Student: The target is a DUF7344 domain-containing protein from Halostagnicola: MVGLSMNVNTRTISTETVLHLVADPRRRTILRQLRENGGVIEIETLADVVTERSARSSPSTETDPPTSNTDDQRIARAELHHTHLPQLADAGVIEYDSRTGTVRYRSHERVEALLGFVSRRLEE

The starting design is a 65-residue minibinder: SLRKYLPYIQILIDQYAEKIARSIRATGSKKEAKALIKEYKKVRDEFIDFAGGTLEEDLLERAAN

This is the structural model for those sequences.
């Protein structure tokens, strides 16, 4: 068994796919959360963090208590389940385990490079 | 081809433009606003340069195969 190759994602991912994955700020948040949690996280925990983080990081400048728009959170959760996670899985950047309800991050050199480049300019 | 990458690079540039626009709205200083616009142009060019470097890597990889 070669443990190094199991930890490094060597799957070929086209440049267009890498750009598509990282262009979405929700997918950038997902990828950072996966990295921070040691590469494995429960899907429902990830969903809670991503939807809560998105709402919290936006300044609440409008009137009233519903600054955390519940419809927006439902839409974001649906997008996570139906768009973001499937696209990451199709590219081989995550692995689903539906029996345990978890996702495993398969870090990829080019994805990590672009994520770092973008994060330094957009989120820092 | 660069044409395949431009829509995604433009998406990223637009996200940065919105970040800068928010910073401009938050400042009352014309001098700071001008500095933010200058920074926007610099970072926009960095995104474009990143795309160009990626195309060079793709070309070299193609030539190696």
């Amino acid at each position: 068994m070669v443990g190094l190759s199991m930890n490094v994602n060597t799957r070929t991912i086209s440049t267009e796919t890498v750009l598509h994955l990282v262009a979405d700020p929700r997918r950038r948040t997902i990828l950072r959360q996966l990295r921070e949690n040691g590469g494995v996280i429960e899907i429902e925990t990830l969903a809670d963090v991503v939807t809560e983080r998105s709402a919290r990081s936006s300044p609440s400048t409008e009137t009233d208590p519903p600054t955390s728009n519940t419809d927006d959170q439902r839409i974001a959760r649906a997008e996570l389940h139906h768009t973001h996670l499937p696209q990451l899985a199709d590219a081989g950047v995550i692995e689903y385990d539906s029996r345990t309800g978890t996702v495993r991050y398969r870090s990829h050199e080019r994805v990590e490079a672009l994520l770092g480049f973008v994060s330094r300019r957009l989120e820092e | 081809s660069l044409r395949k990458y431009l829509p995604y690079i433009q998406i990223l540039i637009d996200q940065y433009a919105e970040k800068i626009a928010r910073s401009i709205r938050a400042t009352g200083s014309k001098k700071e606003a001008k500095a933010l616009i200058k920074e926007y142009k610099k970072v926009r060019d960095e995104f474009i340069d990143f795309a160009g470097g990626t195309l060079e890597e793709d070309l070299l990889e193609r030539a190696a195969n």

Where do they meet?

Tutor: The binder's two helices cover a mostly helical site, spanning target residues I13 to R28 and R110 to the acidic C-terminus. Every structure and outcome here is a computed prediction, with no binding measured.

Student: Call the best design so far the reference. The first round is Y16F, in helix 1, where the tyrosine rests against target R121 and L122. Is the variant worse at binding?

Tutor: No, they're predicted to be comparable, so the reference stays. Phenylalanine keeps L122 but loses R121, and nearby contacts rearrange. The hydroxyl seems dispensable.

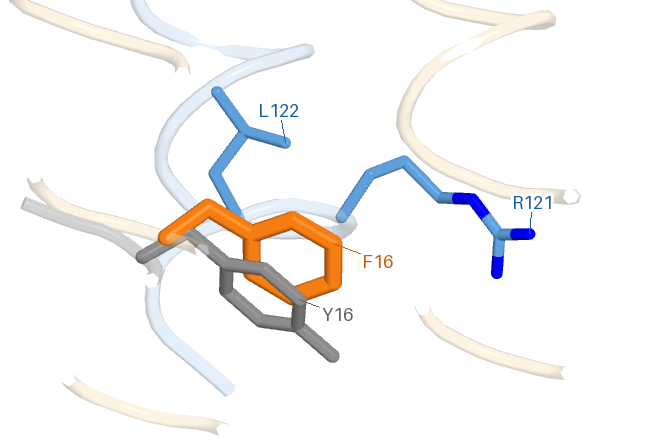
Y16F, with the old side chain gray, the new one orange, and target R121 and L122 blue. Here and below, any dashes link polar atoms that lie close in one sampled model; the description keeps to bonds found in a majority of the models.

Student: Binder L12, in helix 1, sits against target A23 and V118. What's the likely effect of L12Q?

Tutor: Likely a large loss in binding. No reliable pose emerges, so there are no new contacts to read. A polar amide probably suits this hydrophobic spot poorly.

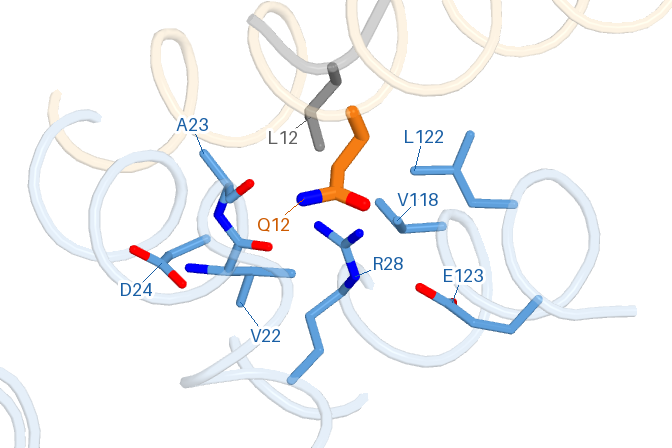
L12Q overlaid on the reference pose, near target A23, V118 and L122.

Student: Binder K19, in helix 1, touches target L122 and hydrogen-bonds to the backbone of R121 and E124. Any binding benefit from K19F?

Tutor: None. It's predicted to be a severe liability, and the binder's placement becomes uncertain. Phenylalanine has neither a charge nor a hydrogen-bond donor, which may matter beside the target's acidic tail.

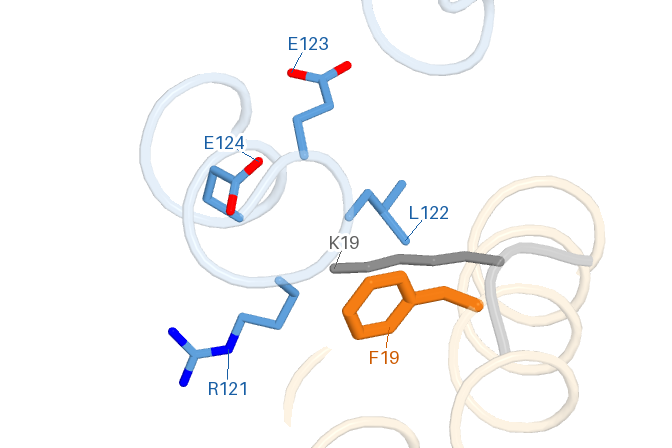
K19F beside target residues R121 to E124.

Student: In helix 2, F50 lies against target L114 and F117. True or false: F50I weakens binding.

Tutor: False; predicted binding barely shifts, and F50 stays. Isoleucine reaches the same two residues, suggesting that a hydrophobic side chain serves here without a ring.

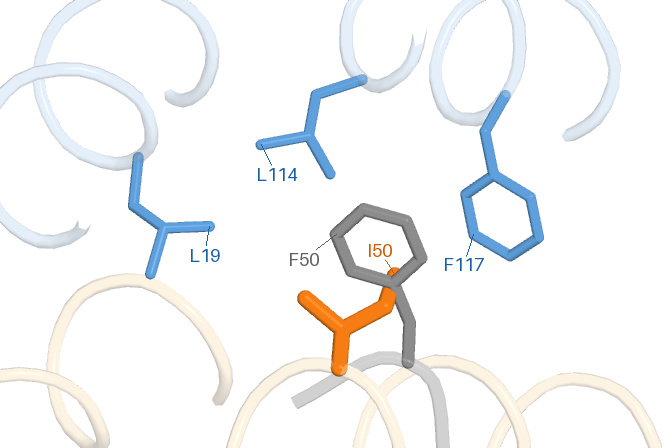
F50I with target L19, L114 and F117.

Student: K19M replaces the lysine that holds the target's C-terminal backbone and touches L122. What's the expected outcome relative to the reference?

Tutor: Likely impaired, with no dependable pose. Methionine is long and flexible like lysine, so the missing charged amine is a plausible cause.

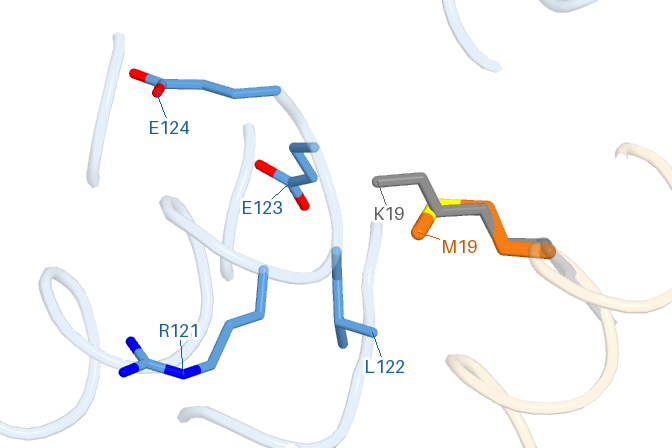
K19M beside target residues R121 to E124.

Student: In helix 1, I11 only grazes target A23. Which direction does affinity move with I11V?

Tutor: Nowhere; predicted affinity stays put, as does the reference. Valine also grazes A23, so the deleted carbon apparently contributes little.

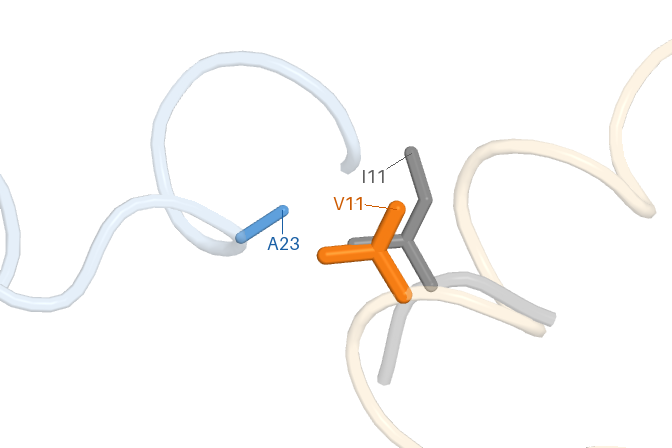
I11V next to target A23.

Student: In helix 2, F47 contacts target F117 and L122. Is the F47W variant worse at binding?

Tutor: No, they're comparable in the model, and F47 stays. Tryptophan keeps both contacts and adds target V118 and R121. There seems to be room for the larger ring, but touching more brings no evident gain.

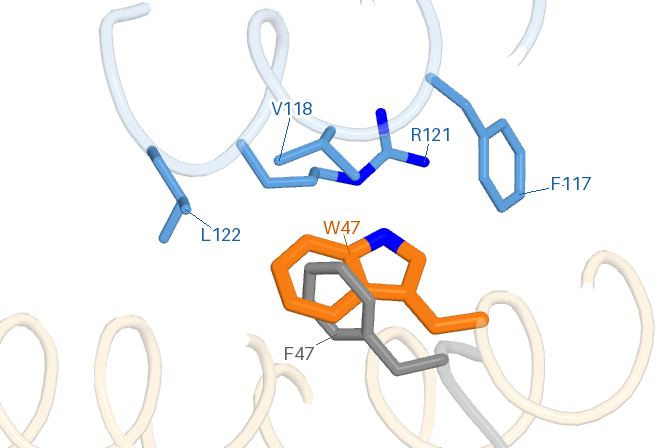
F47W among target F117, V118, R121 and L122.

Student: What's the likely effect of K19W, in place of the lysine bonded to the backbone of target R121 and E124?

Tutor: Likely a large loss, and the binder can't be placed reliably. A bulky, neutral ring presumably can't stand in for a flexible chain with a charged tip.

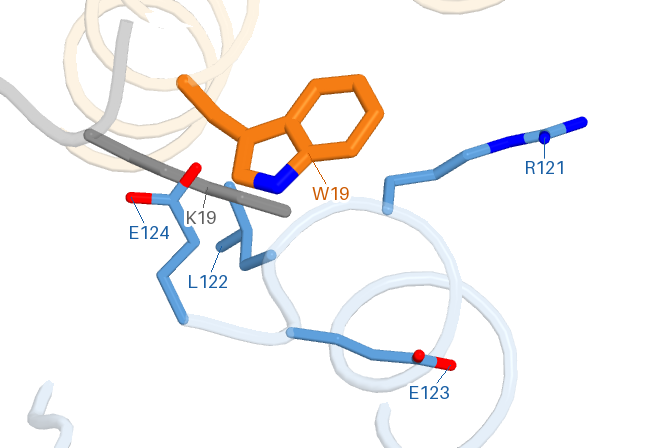
K19W beside target residues R121 to E124.

Student: Any binding benefit from L12T, where leucine meets target A23 and V118?

Tutor: None. It's a major predicted liability, with no trustworthy pose. Threonine is shorter and less suited to a helix, but like glutamine it is polar, which points to lost hydrophobic packing as the shared problem.

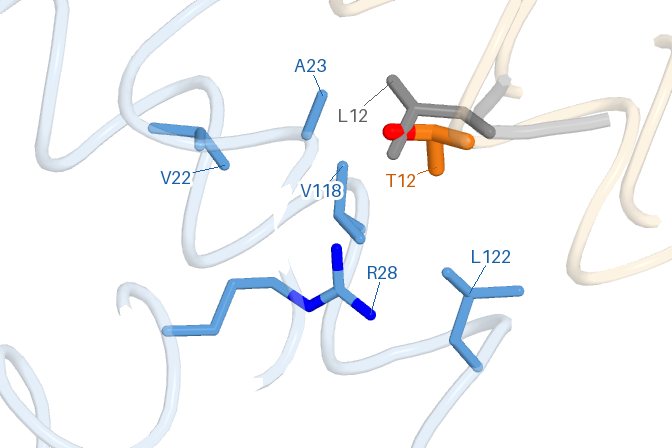
L12T overlaid on the reference pose, near target A23, V118 and L122.

Student: In helix 1, Y8 lies across target E16, L19 and H20. True or false: Y8I weakens binding.

Tutor: False; computed binding hardly changes, and Y8 stays. Isoleucine retains only L19, so the ring's other contacts may be worth little.

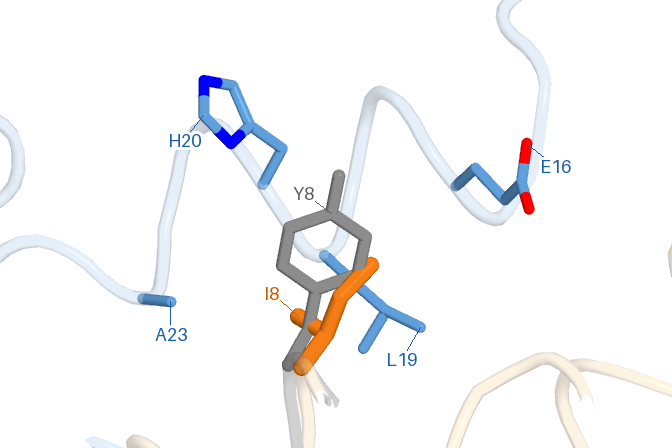
Y8I with target E16, L19, H20 and A23.

Student: K19I replaces the lysine touching target L122 and the neighbouring backbone. What outcome is expected against the reference?

Tutor: Likely impaired. Isoleucine still meets L122, but the backbone hydrogen bonds vanish. That loss apparently outweighs a new salt bridge from binder E57 to target R110.

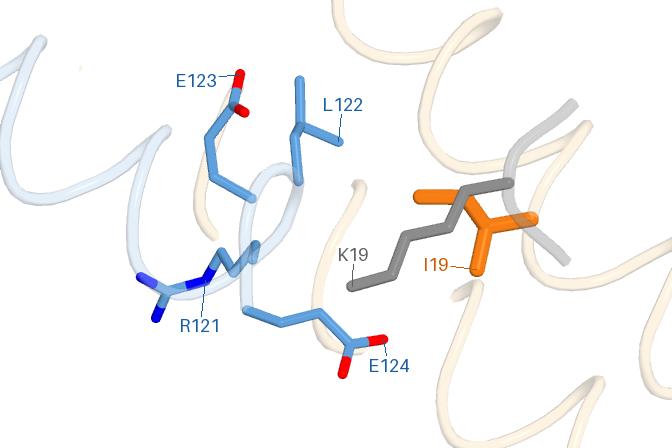
K19I beside target residues R121 to E124.

Student: In helix 2, T54 rests on target T15. Which direction does affinity move with T54L?

Tutor: Sharply upward in the prediction, making this the new reference. Leucine reaches target L114, and its backbone hydrogen-bonds to T15. Binder F50 gains target A113 and binder E61 pairs with target R110, although helix 1 loses some contacts with target R121 and L122. Leucine probably extends the hydrophobic patch while favoring the helix more than threonine does.

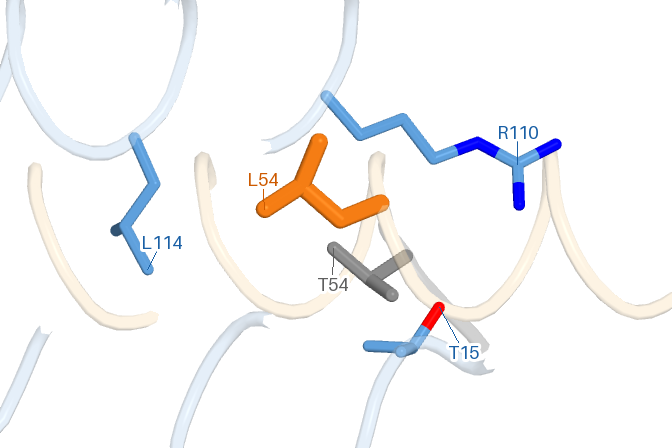
T54L with target T15, R110 and L114.

Student: One turn along, binder D58 touches target T15 and forms a salt bridge with R110. Is the D58K variant worse at binding?

Tutor: Yes, it's predicted to be worse. Lysine only brushes T15, and R110 loses its bridges to both binder positions 58 and 61. A positive charge near that arginine probably disrupts the pairing.

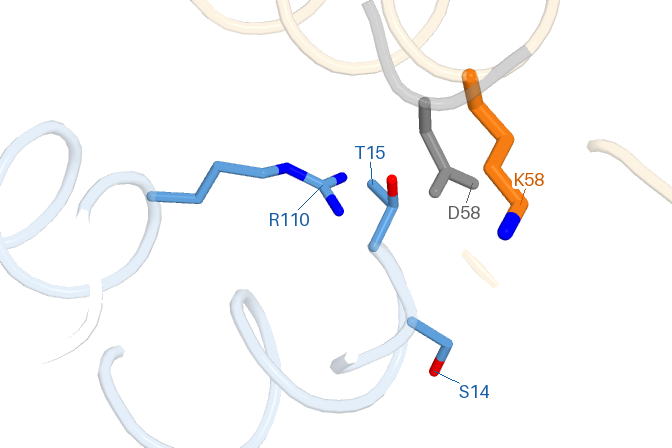
D58K near target S14, T15 and R110.

Student: Binder E57, also in helix 2, makes only glancing contact with target R110. What's the likely effect of E57P?

Tutor: Likely a loss in binding. Proline makes no lasting target contact. The backbone bond of binder L54 switches from target T15 to R110, and binder E61 loses its salt bridge. Proline lacks a backbone NH, so it may distort the helix and displace its neighbours.

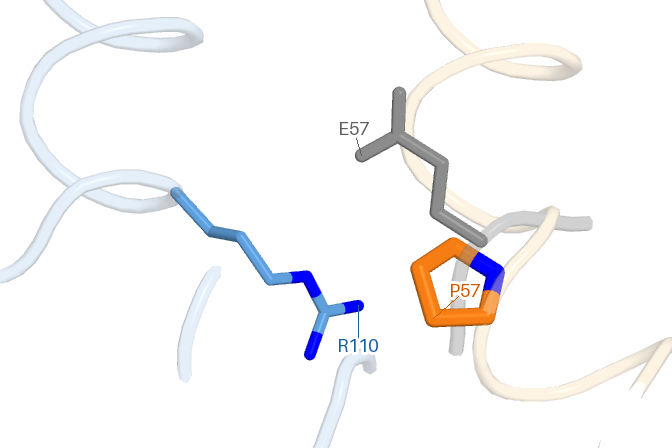
E57P near target R110.

Student: Any binding benefit from Y8R, where tyrosine covers target E16, L19 and H20?

Tutor: No predicted benefit, no harm, so the reference stands. Arginine keeps those partners, adding a salt bridge to E16 and a hydrogen bond to H20. The contacts don't explain the tie, though exposed polar bonds often add little because water competes for them.

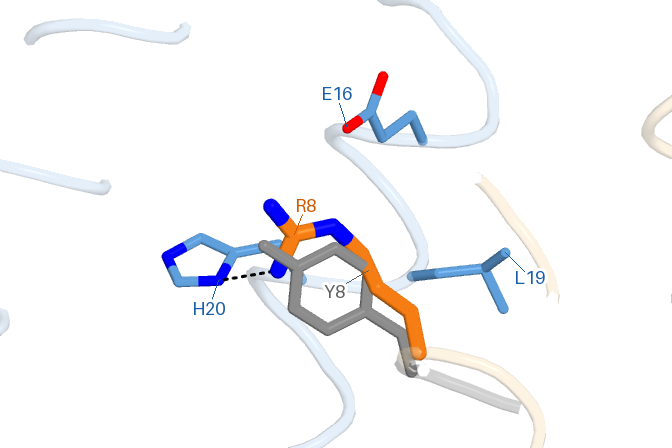
Y8R with target E16, L19 and H20.

Student: In this reference, binder K19 leans on target E123 and hydrogen-bonds to its backbone. True or false: K19Y weakens binding.

Tutor: True, it becomes weaker in the model. Tyrosine contacts target E124 and bonds to its backbone, while binder E57 replaces E61 in pairing with target R110. A hydrogen bond alone seems insufficient at position 19, which again suggests that charge matters.

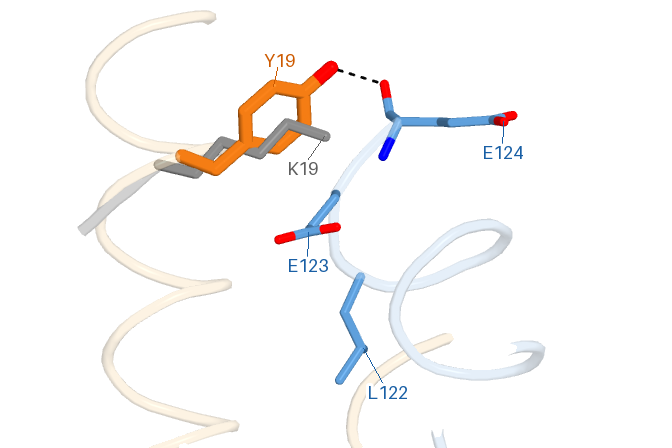
K19Y beside target L122, E123 and E124.

Student: In helix 1, I9 sits against target L19. What's the expected outcome of I9R?

Tutor: Likely improved, and it joins T54L in the new reference. Arginine itself scarcely reaches L19. Elsewhere, binder L12 gains target L114, binder I11 settles onto target A23, and the backbone of binder K4 bonds to target E16, though binder D58 loses its salt bridge. The gain may come indirectly, from how helix 1 is seated.

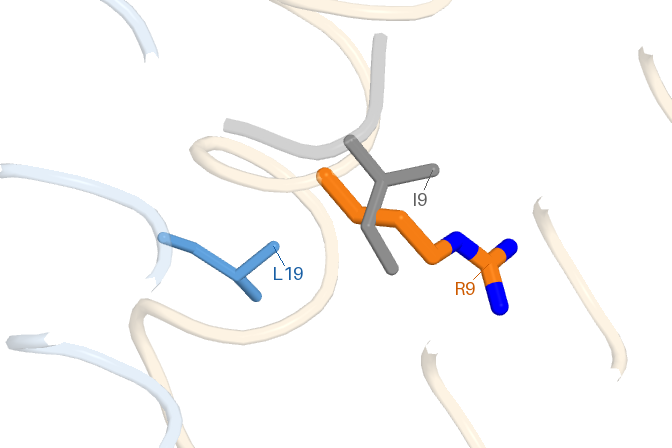
I9R next to target L19.

Student: Binder K19 now only skims target L122 and E123. Which direction does affinity move with K19R?

Tutor: It's predicted to hold level, so lysine stays. Arginine hydrogen-bonds to the backbone of L122 and lies against target E123 and E124. Keeping the positive charge plausibly explains why it is tolerated.

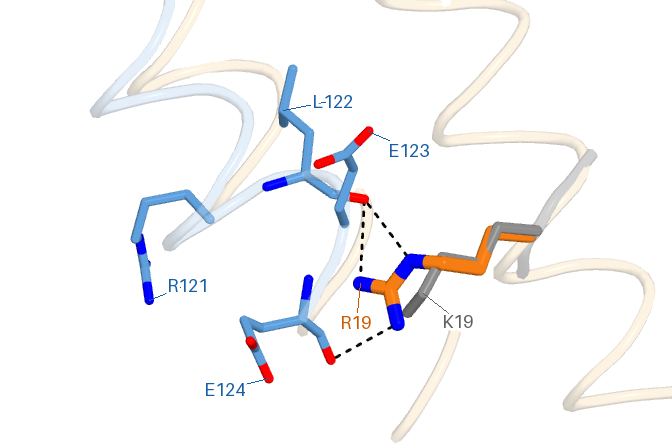
K19R beside target residues R121 to E124.

Student: In helix 2, E46 forms a salt bridge with target R121. Is the E46D variant worse at binding?

Tutor: No, they're expected to be comparable, and E46 stays. Aspartate keeps the bridge and nestles against R121, so the shorter acid apparently reaches well enough.

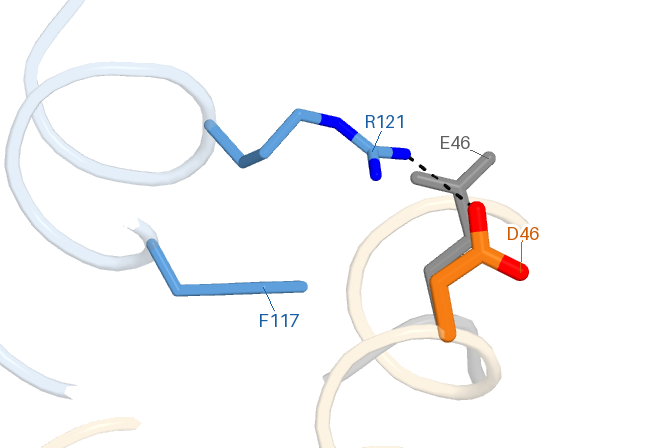
E46D with target F117 and R121.

Student: Which design comes out best overall?

Tutor: The one carrying the mutations I9R and T54L, predicted to bind far better than the start, with a confidently modelled interface: SLRKYLPYRQILIDQYAEKIARSIRATGSKKEAKALIKEYKKVRDEFIDFAGGLLEEDLLERAAN

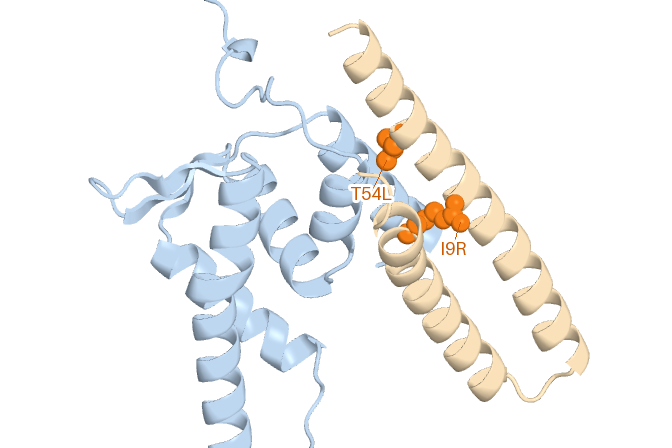
The final complex, with the target pale blue, the binder pale orange, and binder R9 and L54 as orange spheres.

Student: So what does this target want from a binder?

Tutor: The predictions favor a hydrophobic centre with polar edges. Binder L12 faces target A23, L114 and V118, while binder F47 and F50 cover target F117. Leucine at 54, beside target T15 and R110, gives the largest predicted gain. There is some freedom in shape, since phenylalanine at 16, tryptophan at 47 and isoleucine at 50 are each tolerated.

At the edges, they favor lysine or arginine at binder position 19, near the acidic tail, and arginine over isoleucine at 9, for less clear reasons. Either acid at 46 pairs with target R121, and the acidic cluster of binder E57, D58 and E61 serves target R110 and T15. Binder Q15 hydrogen-bonds to target A23 and R28, but no round tests it. Binder positions 8 and 11 accept the changes tried.

The things to avoid, by these predictions, are polar residues at 12, uncharged hydrophobic or aromatic residues at 19, a positive charge at 58, and proline within the helix at 57.